Scientist: A tryptophan sits in an exposed strand of our target, an ArsR family transcriptional regulator from Corynebacterium. The target reads: MDSLIERRLAELESRIVALEASASTRPDQKPTVRYDEVAGTVSFGGQAITGAGEVEYQWHRPTDYLRQEAFESSLERVGALAHPVRHAIMQQLLTTSTSVHELVELGIVSSTGTAYHHISALQASGWVRKKDGVLSIPPGRIIPLLTIVAAGENH

The starting minibinder, 70 residues long, reads: DAAEEQLERQLRIYRSLERRMRRYAAEDSGDNPTRFFVEDENGELVEVTVEEALESIKKNLPFFSVLIIR

Here is the predicted structure of the unmutated complex.
């Protein structure tokens, strides 16, 4: 038997012991919701080359976590994207960071007043940040945004 | 037994990530080092070393996120 295989088996056994010990010794200072990890996992990830560079994101959670605590926050955050103007803003920002005035010049928003309304909602939901007058998508939101677009296709 | 199979899958995922993340760190050119981010206890992405990122992923399987900026 390959010594690499034996080492991997020993690591697995060590992880099982550590997981069991951790579960039995946790302090009771804050309630921790436990998720049924055997009932499945959901994952997404990808790589994107943007104007700011290359990003890679990997996201893994138990299915049970998604059924419970994630639903309310996901509805609010996803709901912020459910507007044609906000979709157009996000599509532009996937290409390059863009100022509010540029969004008006490009015809993506009709006026600066309308732009600030939509951008405020997108900032509050974490989809957009504004720095030195320039709007961008936080790097950790790029792959999640594209995943939402992909999930919106017919499956 | 089902729990063992799930842990084995999680460890394979970890090992695949570990090899890739260590390769990225080894390929750094100096001017644009690879940057690694993991979630803190509040769900906020914070920049860490590759070793800190790998330890965080390993500790929290299957509950993890990692952002890599190259």
């Amino acid at each position: 038997m390959d010594s690499l295989i034996e080492r991997r088996l020993a690591e697995l056994e060590s992880r099982i012991v550590a997981l069991e010990a951790s579960a039995s010794t946790r302090p009771d200072q804050k309630p921790t919701v436990r998720y049924d990890e055997v009932a499945g996992t959901v994952s997404f990830g990808g790589q994107a080359i943007t104007g700011a560079g290359e990003v890679e994101y990997q996201w893994h959670r138990p299915t049970d976590y998604l059924r419970q605590e994630a639903f309310e926050s996901s509805l609010e955050r996803v709901g912020a994207l459910a507007h044609p103007v906000r979709h157009a803003i996000m599509q532009q920002l996937l290409t390059t960071s863009t100022s509010v005035h540029e969004l008006v010049e490009l015809g993506i928003v009709s006026s600066t007043g309308t732009a600030y309304h939509h951008i405020s909602a997108l900032q509050a939901s974490g989809w957009v940040r504004k720095k030195d007058g320039v709007l961008s998508i936080p790097p950790g939101r790029i792959i999640p945004l594209l995943t939402i677009v992909a999930a919106g296709e017919n499956h | 037994d089902a729990a063992e199979e799930q842990l084995e899958r999680q460890l394979r995922i970890y090992r695949s990530l570990e090899r890739r993340m260590r390769r990225y760190a080894a390929e750094d050119s100096g001017d644009n080092p690879t940057r690694f981010f993991v979630e803190d206890e509040n769900g906020e992405l914070v920049e860490v070393t590759v070793e800190e990122a790998l330890e965080s992923i390993k500790k929290n399987l299957p509950f993890f996120s990692v952002l890599i900026i190259r």

Colleague: The binder's third strand pairs with target residues 54 to 60, which include that tryptophan, W59, and its first helix lies alongside. Structures and outcomes here are all computed, not measured. Each step mutates the reference, the best binder so far.

Scientist: Would L to E at position 11, with P to E at 62, bind weaker or stronger?

Colleague: Stronger, the predictions say, so this becomes the reference. Helix position 11 gives up packing on target R15. Loop residue E62 hydrogen-bonds to target R61's backbone, plausibly using the amide hydrogen that proline lacks.

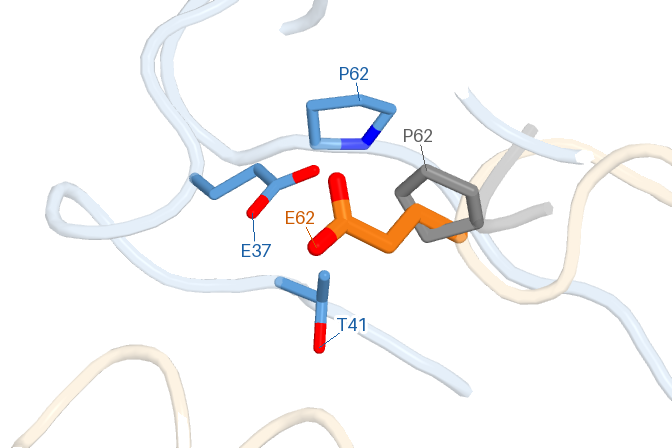
P to E at position 62 near target E37, T41 and P62, with the old side chain gray, the new orange and the target blue. Here and below, any dashes link polar atoms that lie close in one sampled model; the discussion ignores those that don't recur across predictions.

Scientist: Does L to I at position 7, with F to L at 63, affect binding?

Colleague: It seems to: predicted binding weakens. Position 7 makes no steady contact either way. Loop residue 63 still meets target R61 and P62 but loses Y65, perhaps for lack of an aromatic ring.

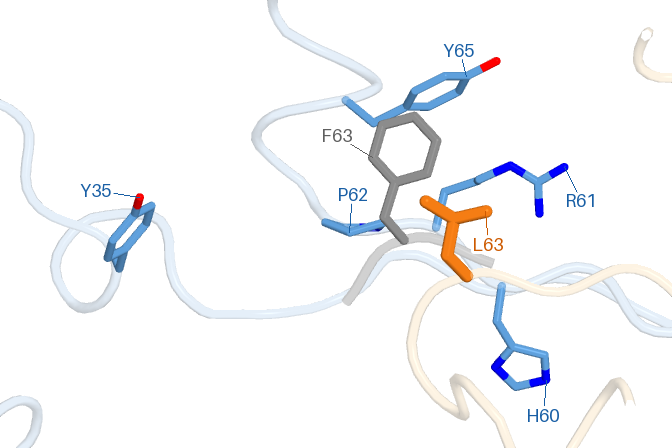
F to L at position 63 near target R61, P62 and Y65.

Scientist: Does F to S at position 63, with S to A at 65, damage binding?

Colleague: It doesn't; predicted binding is stable, and the reference stays. Serine barely reaches the target, while strand residue A65 keeps target Y57 but loses W59. The mutations may offset each other.

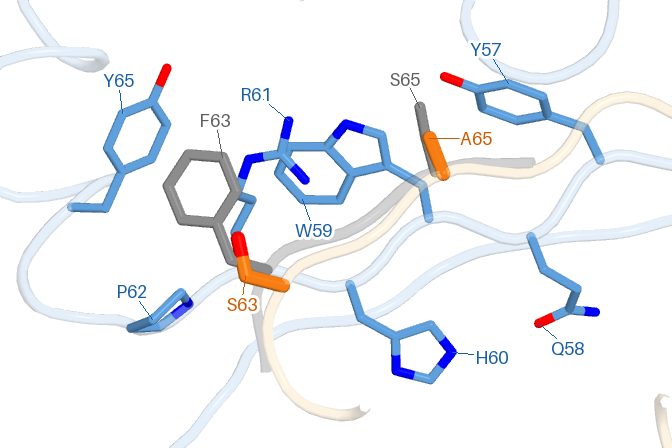
F to S at position 63 and S to A at 65 near target Y57, W59 and Y65.

Scientist: Imagine R to K at position 20 and S to W at 65. How would affinity compare?

Colleague: Predicted affinity is far lower. In the first helix, lysine preserves the salt bridge to target E56. Tryptophan still meets target Y57 and W59, but the binder shifts, possibly to accommodate its bulk.

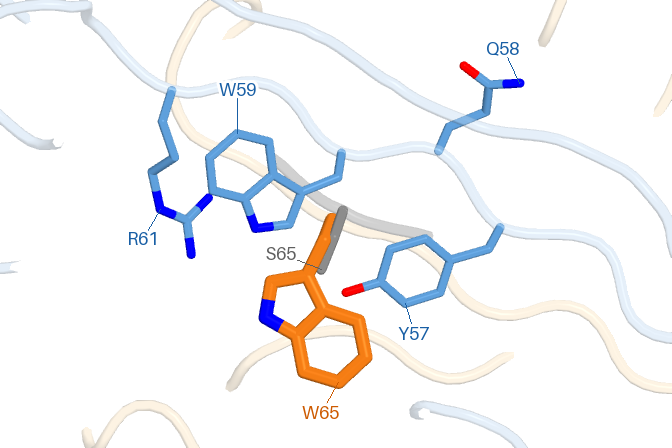
S to W at position 65 near target Y57 and W59.

Scientist: Summarise the consequence of L to V at position 61, E to R at 62 and F to M at 64.

Colleague: Unaltered predicted binding, so none is kept. V61 gains a backbone hydrogen bond to target H60, and R62 trades packing for hydrogen bonds to target G40 and T41. M64 preserves the strand pairing, while binder S65 loses target W59.

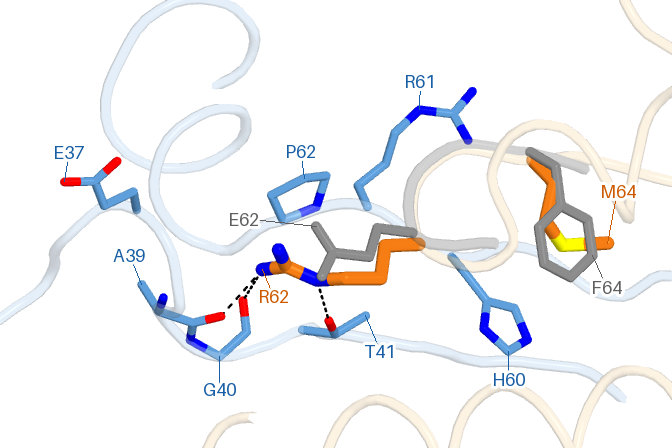
E to R at position 62 and F to M at 64 near target G40, T41 and H60, with the old binder overlaid.

Scientist: Would D to S at position 1, with S to A at 65, make binding worse or better?

Colleague: Better, as modelled, and both carry forward. Position 1 has no steady contact. A65 packs on target W59, though it loses Y57 here. A small nonpolar group may suit this aromatic surface.

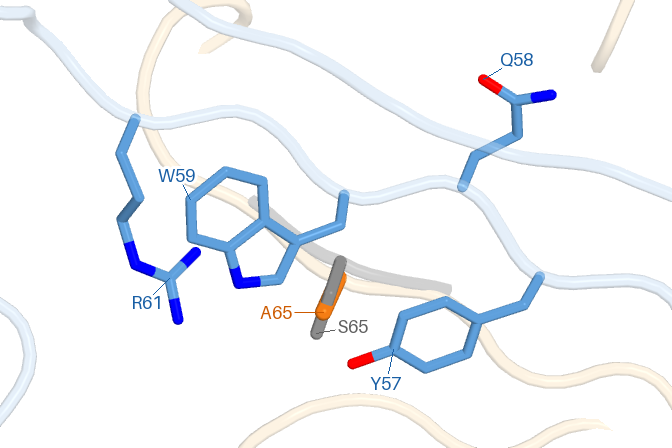
S to A at position 65 near target Y57 and W59.

Scientist: Weaker or stronger with I to L at position 13 and F to S at 63?

Colleague: Weaker, the predictions suggest. Helix position 13 still packs on target H60. Position 63 loses target R61 and Y65, and binder F64 loses its hydrogen bond to R61. The missing ring may cost more now that alanine at 65 is already in the reference.

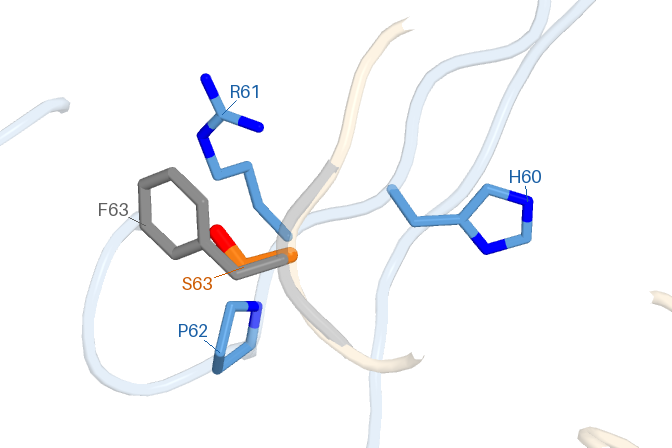
F to S at position 63 near target R61 and P62, with the old binder overlaid.

Scientist: Do Q to S at position 10, I to L at 13 and G to P at 30 affect binding?

Colleague: They seem to: predicted binding improves, giving a new reference. S10 gains a hydrogen bond to target H60, L13 adds target Q58, and loop residue P30 stays clear. Binder Q6 now reaches target G40 and T41, while binder E62 loses contacts. The helix may sit more snugly, though no single mutation can be credited.

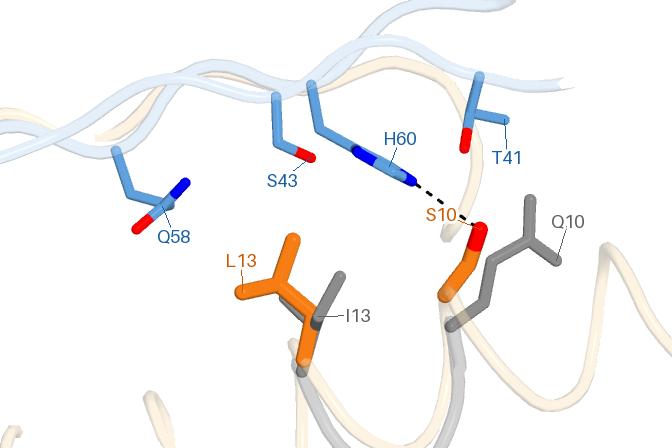
Q to S at position 10 and I to L at 13 near target Q58 and H60, with the old binder overlaid.

Scientist: Do R to S at position 20 and E to R at 39 damage binding?

Colleague: They do; predicted binding suffers badly. Two salt bridges vanish, from position 20 to target E56 and from first-strand position 39 to target R61. R39's new hydrogen bond to target Y57 apparently cannot compensate.

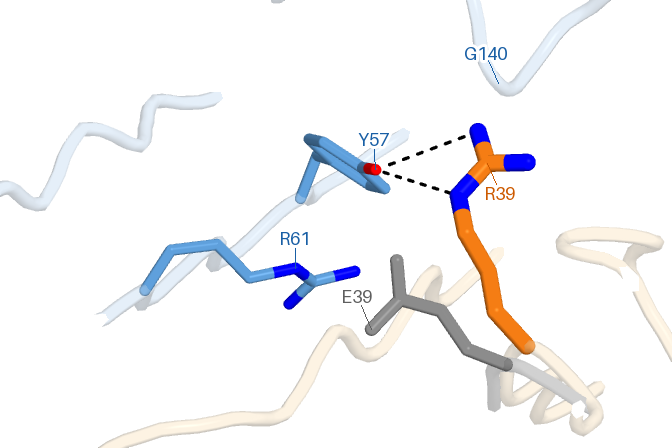
E to R at position 39 near target Y57 and R61, with the old binder overlaid.

Scientist: How does affinity compare with E to A at position 41, E to M at 52 and N to H at 60?

Colleague: Lower than the reference, as computed. These loop and second-helix positions make no steady contact before or after, so any effect is probably indirect: the binder shifts and its S10 leaves target H60.

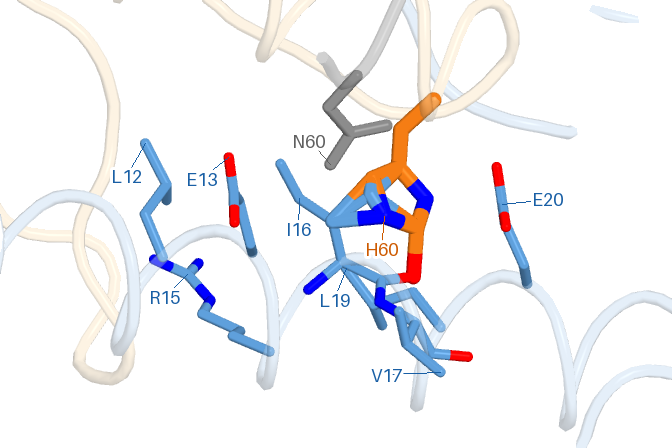
N to H at position 60, with target R15, I16 and L19.

Scientist: What follows from Q to F at position 6 and L to E at 67?

Colleague: Greatly reduced predicted binding. Phenylalanine cannot keep glutamine's hydrogen bond to target G40 and only grazes T41. Strand residue E67 hydrogen-bonds to target G140, but brings charge against target Y57 and P139, which probably prefer leucine.

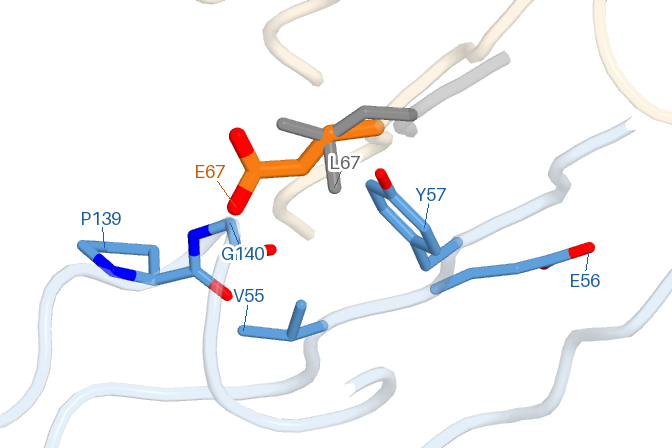
L to E at position 67 near target Y57, P139 and G140.

Scientist: Worse or better with A to T at position 2 and I to A at 68?

Colleague: Predicted to be worse. Position 2 loses a faint touch on target V38. A68 keeps its backbone pairing with target E56 but loses the packing, suggesting side-chain size matters here. Binder Q6 also leaves target G40 and T41.

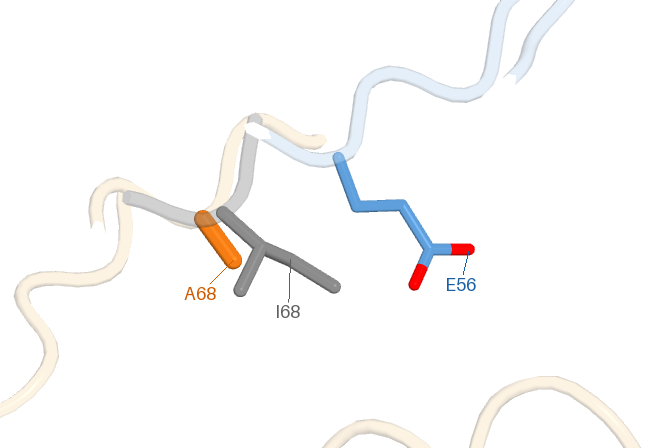
I to A at position 68 beside target E56.

Scientist: Would E to S at position 41, with K to R at 59, bind weaker or stronger?

Colleague: Probably neither; the predictions are roughly equal, and the reference stands. Neither position steadily contacts the target, before or after.

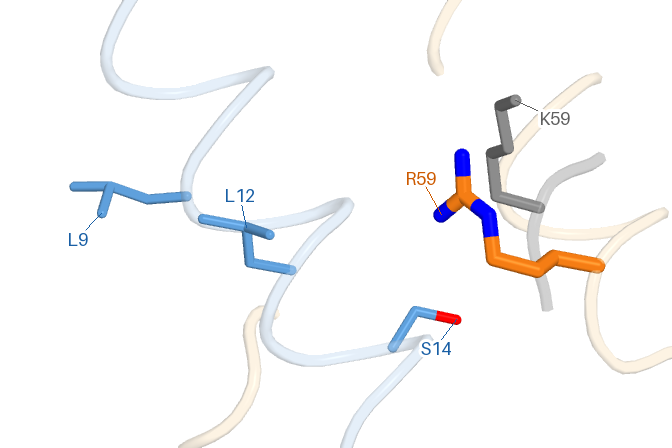
K to R at position 59, with target L9, L12 and S14.

Scientist: Do L to E at position 13 and R to M at 70 affect binding?

Colleague: They don't appear to in the predictions, so neither is kept. E13 loses target Q58 and barely reaches H60. Terminal M70 loses the salt bridge to target E54 but keeps the backbone pairing and adds packing on V55, perhaps balancing the losses.

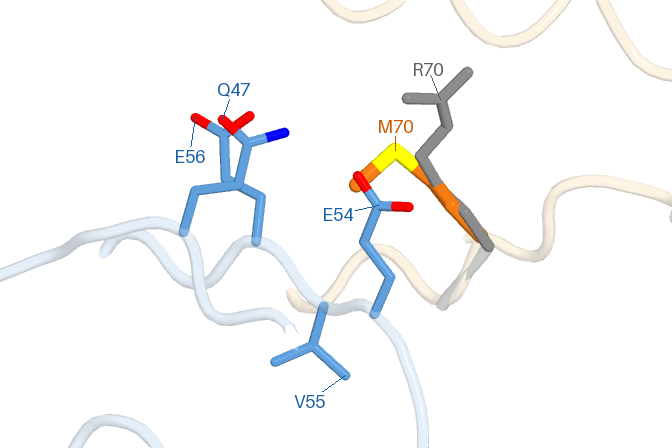
R to M at position 70 near target E54 and V55, with the old binder overlaid.

Scientist: Do L to Y at position 61 and F to I at 64 damage binding?

Colleague: They do; predicted binding suffers. Position 61 only brushes target H60 either way. I64 keeps its backbone bonds but loses target Q58, which phenylalanine and methionine reach, and binder A65 loses target Y57 and W59.

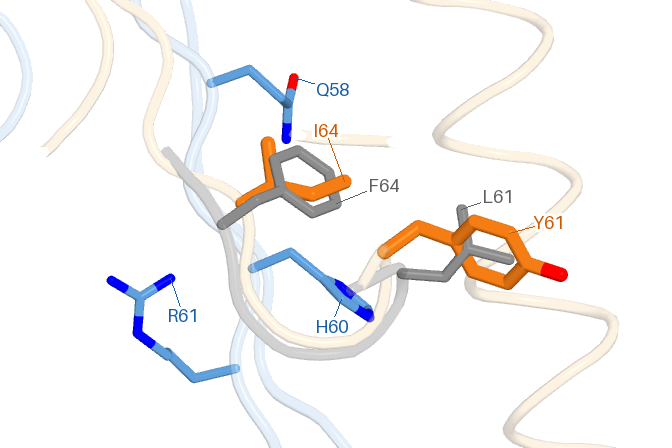
L to Y at position 61 and F to I at 64 near target Q58 and H60.

Scientist: Imagine E to L at position 47, V to Y at 48 and T to K at 49. How would affinity compare?

Colleague: Predicted affinity is far lower, with no reliable placement on the target. The original residues, in and after the second strand, make no steady contact. The fold may be disturbed, but contacts cannot tell us.

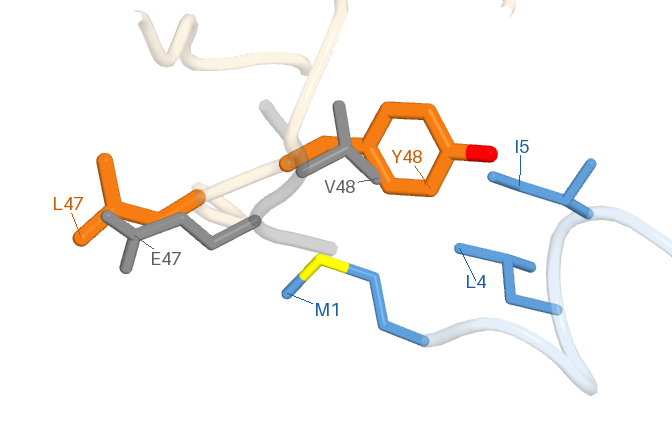
E to L at position 47 and V to Y at 48, overlaid on the earlier pose, with target M1, L4 and I5.

Scientist: What is the consequence of R to E at position 20 and L to F at 67?

Colleague: Sharply reduced predicted binding. F67 keeps leucine's partners and adds target V55, but E20 replaces the salt bridge with a like charge beside target E56. Repulsion is a plausible cause.

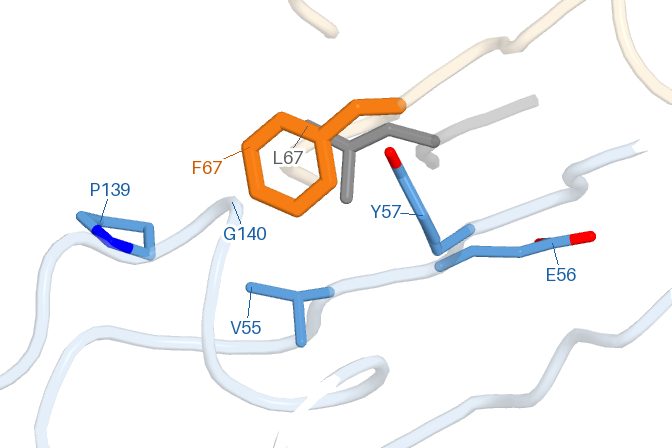
L to F at position 67 near target V55, Y57 and P139.

Scientist: Would L to R at position 13, with V to Y at 66, be worse or better?

Colleague: Worse, as modelled. R13 loses target Q58 and scarcely meets H60. Strand residue Y66 adds packing on target E56 and Q58 and a hydrogen bond to E56, yet binder Q6 loses target G40 and T41. Bulk here may displace the helix.

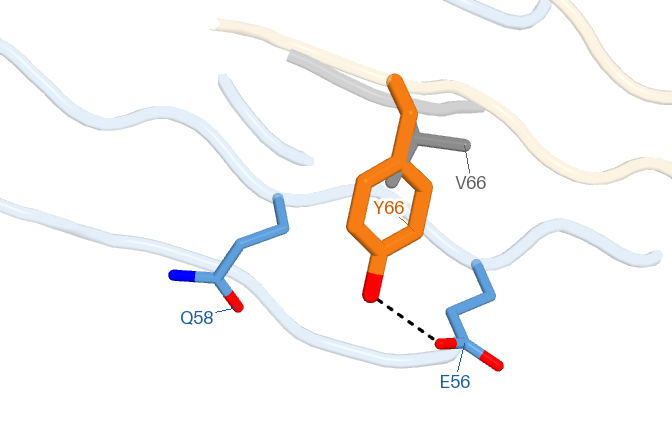
V to Y at position 66 near target E56 and Q58.

Scientist: Which design is best overall?

Colleague: The one from step eight, predicted to bind far better than the start: SAAEEQLERSERLYRSLERRMRRYAAEDSPDNPTRFFVEDENGELVEVTVEEALESIKKNLEFFAVLIIR

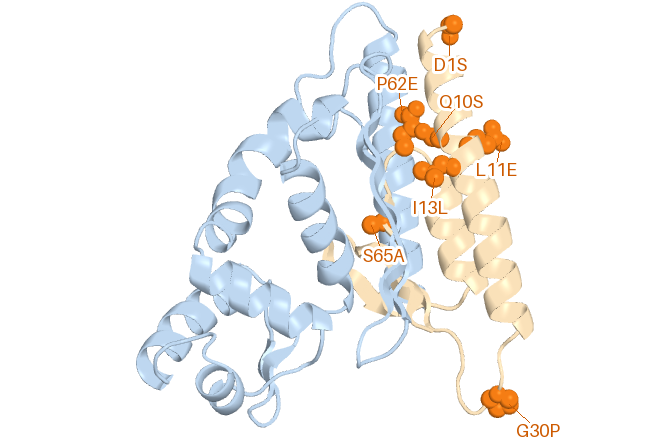
The final complex, target pale blue and binder pale orange, with changed side chains as orange spheres.

Scientist: So what does this target want?

Colleague: The predictions favor backbone pairing from binder positions 64, 66, 68 and 70 to target H60, Q58, E56 and E54. Around that, they favor F63 against target Y65, F64 reaching Q58, a small A65 against W59, a nonpolar L67 against Y57 and P139, and I68 on E56. Binder R20 and E39 complement target E56 and R61, while binder Q6, S10 and L13 seat the helix against target G40, H60 and Q58.

They disfavor bulk at 65 or 66, charge at 67, losing the positive charge at 20, and reworking 47 to 49. Because the mutations come in groups, each preference remains an inference.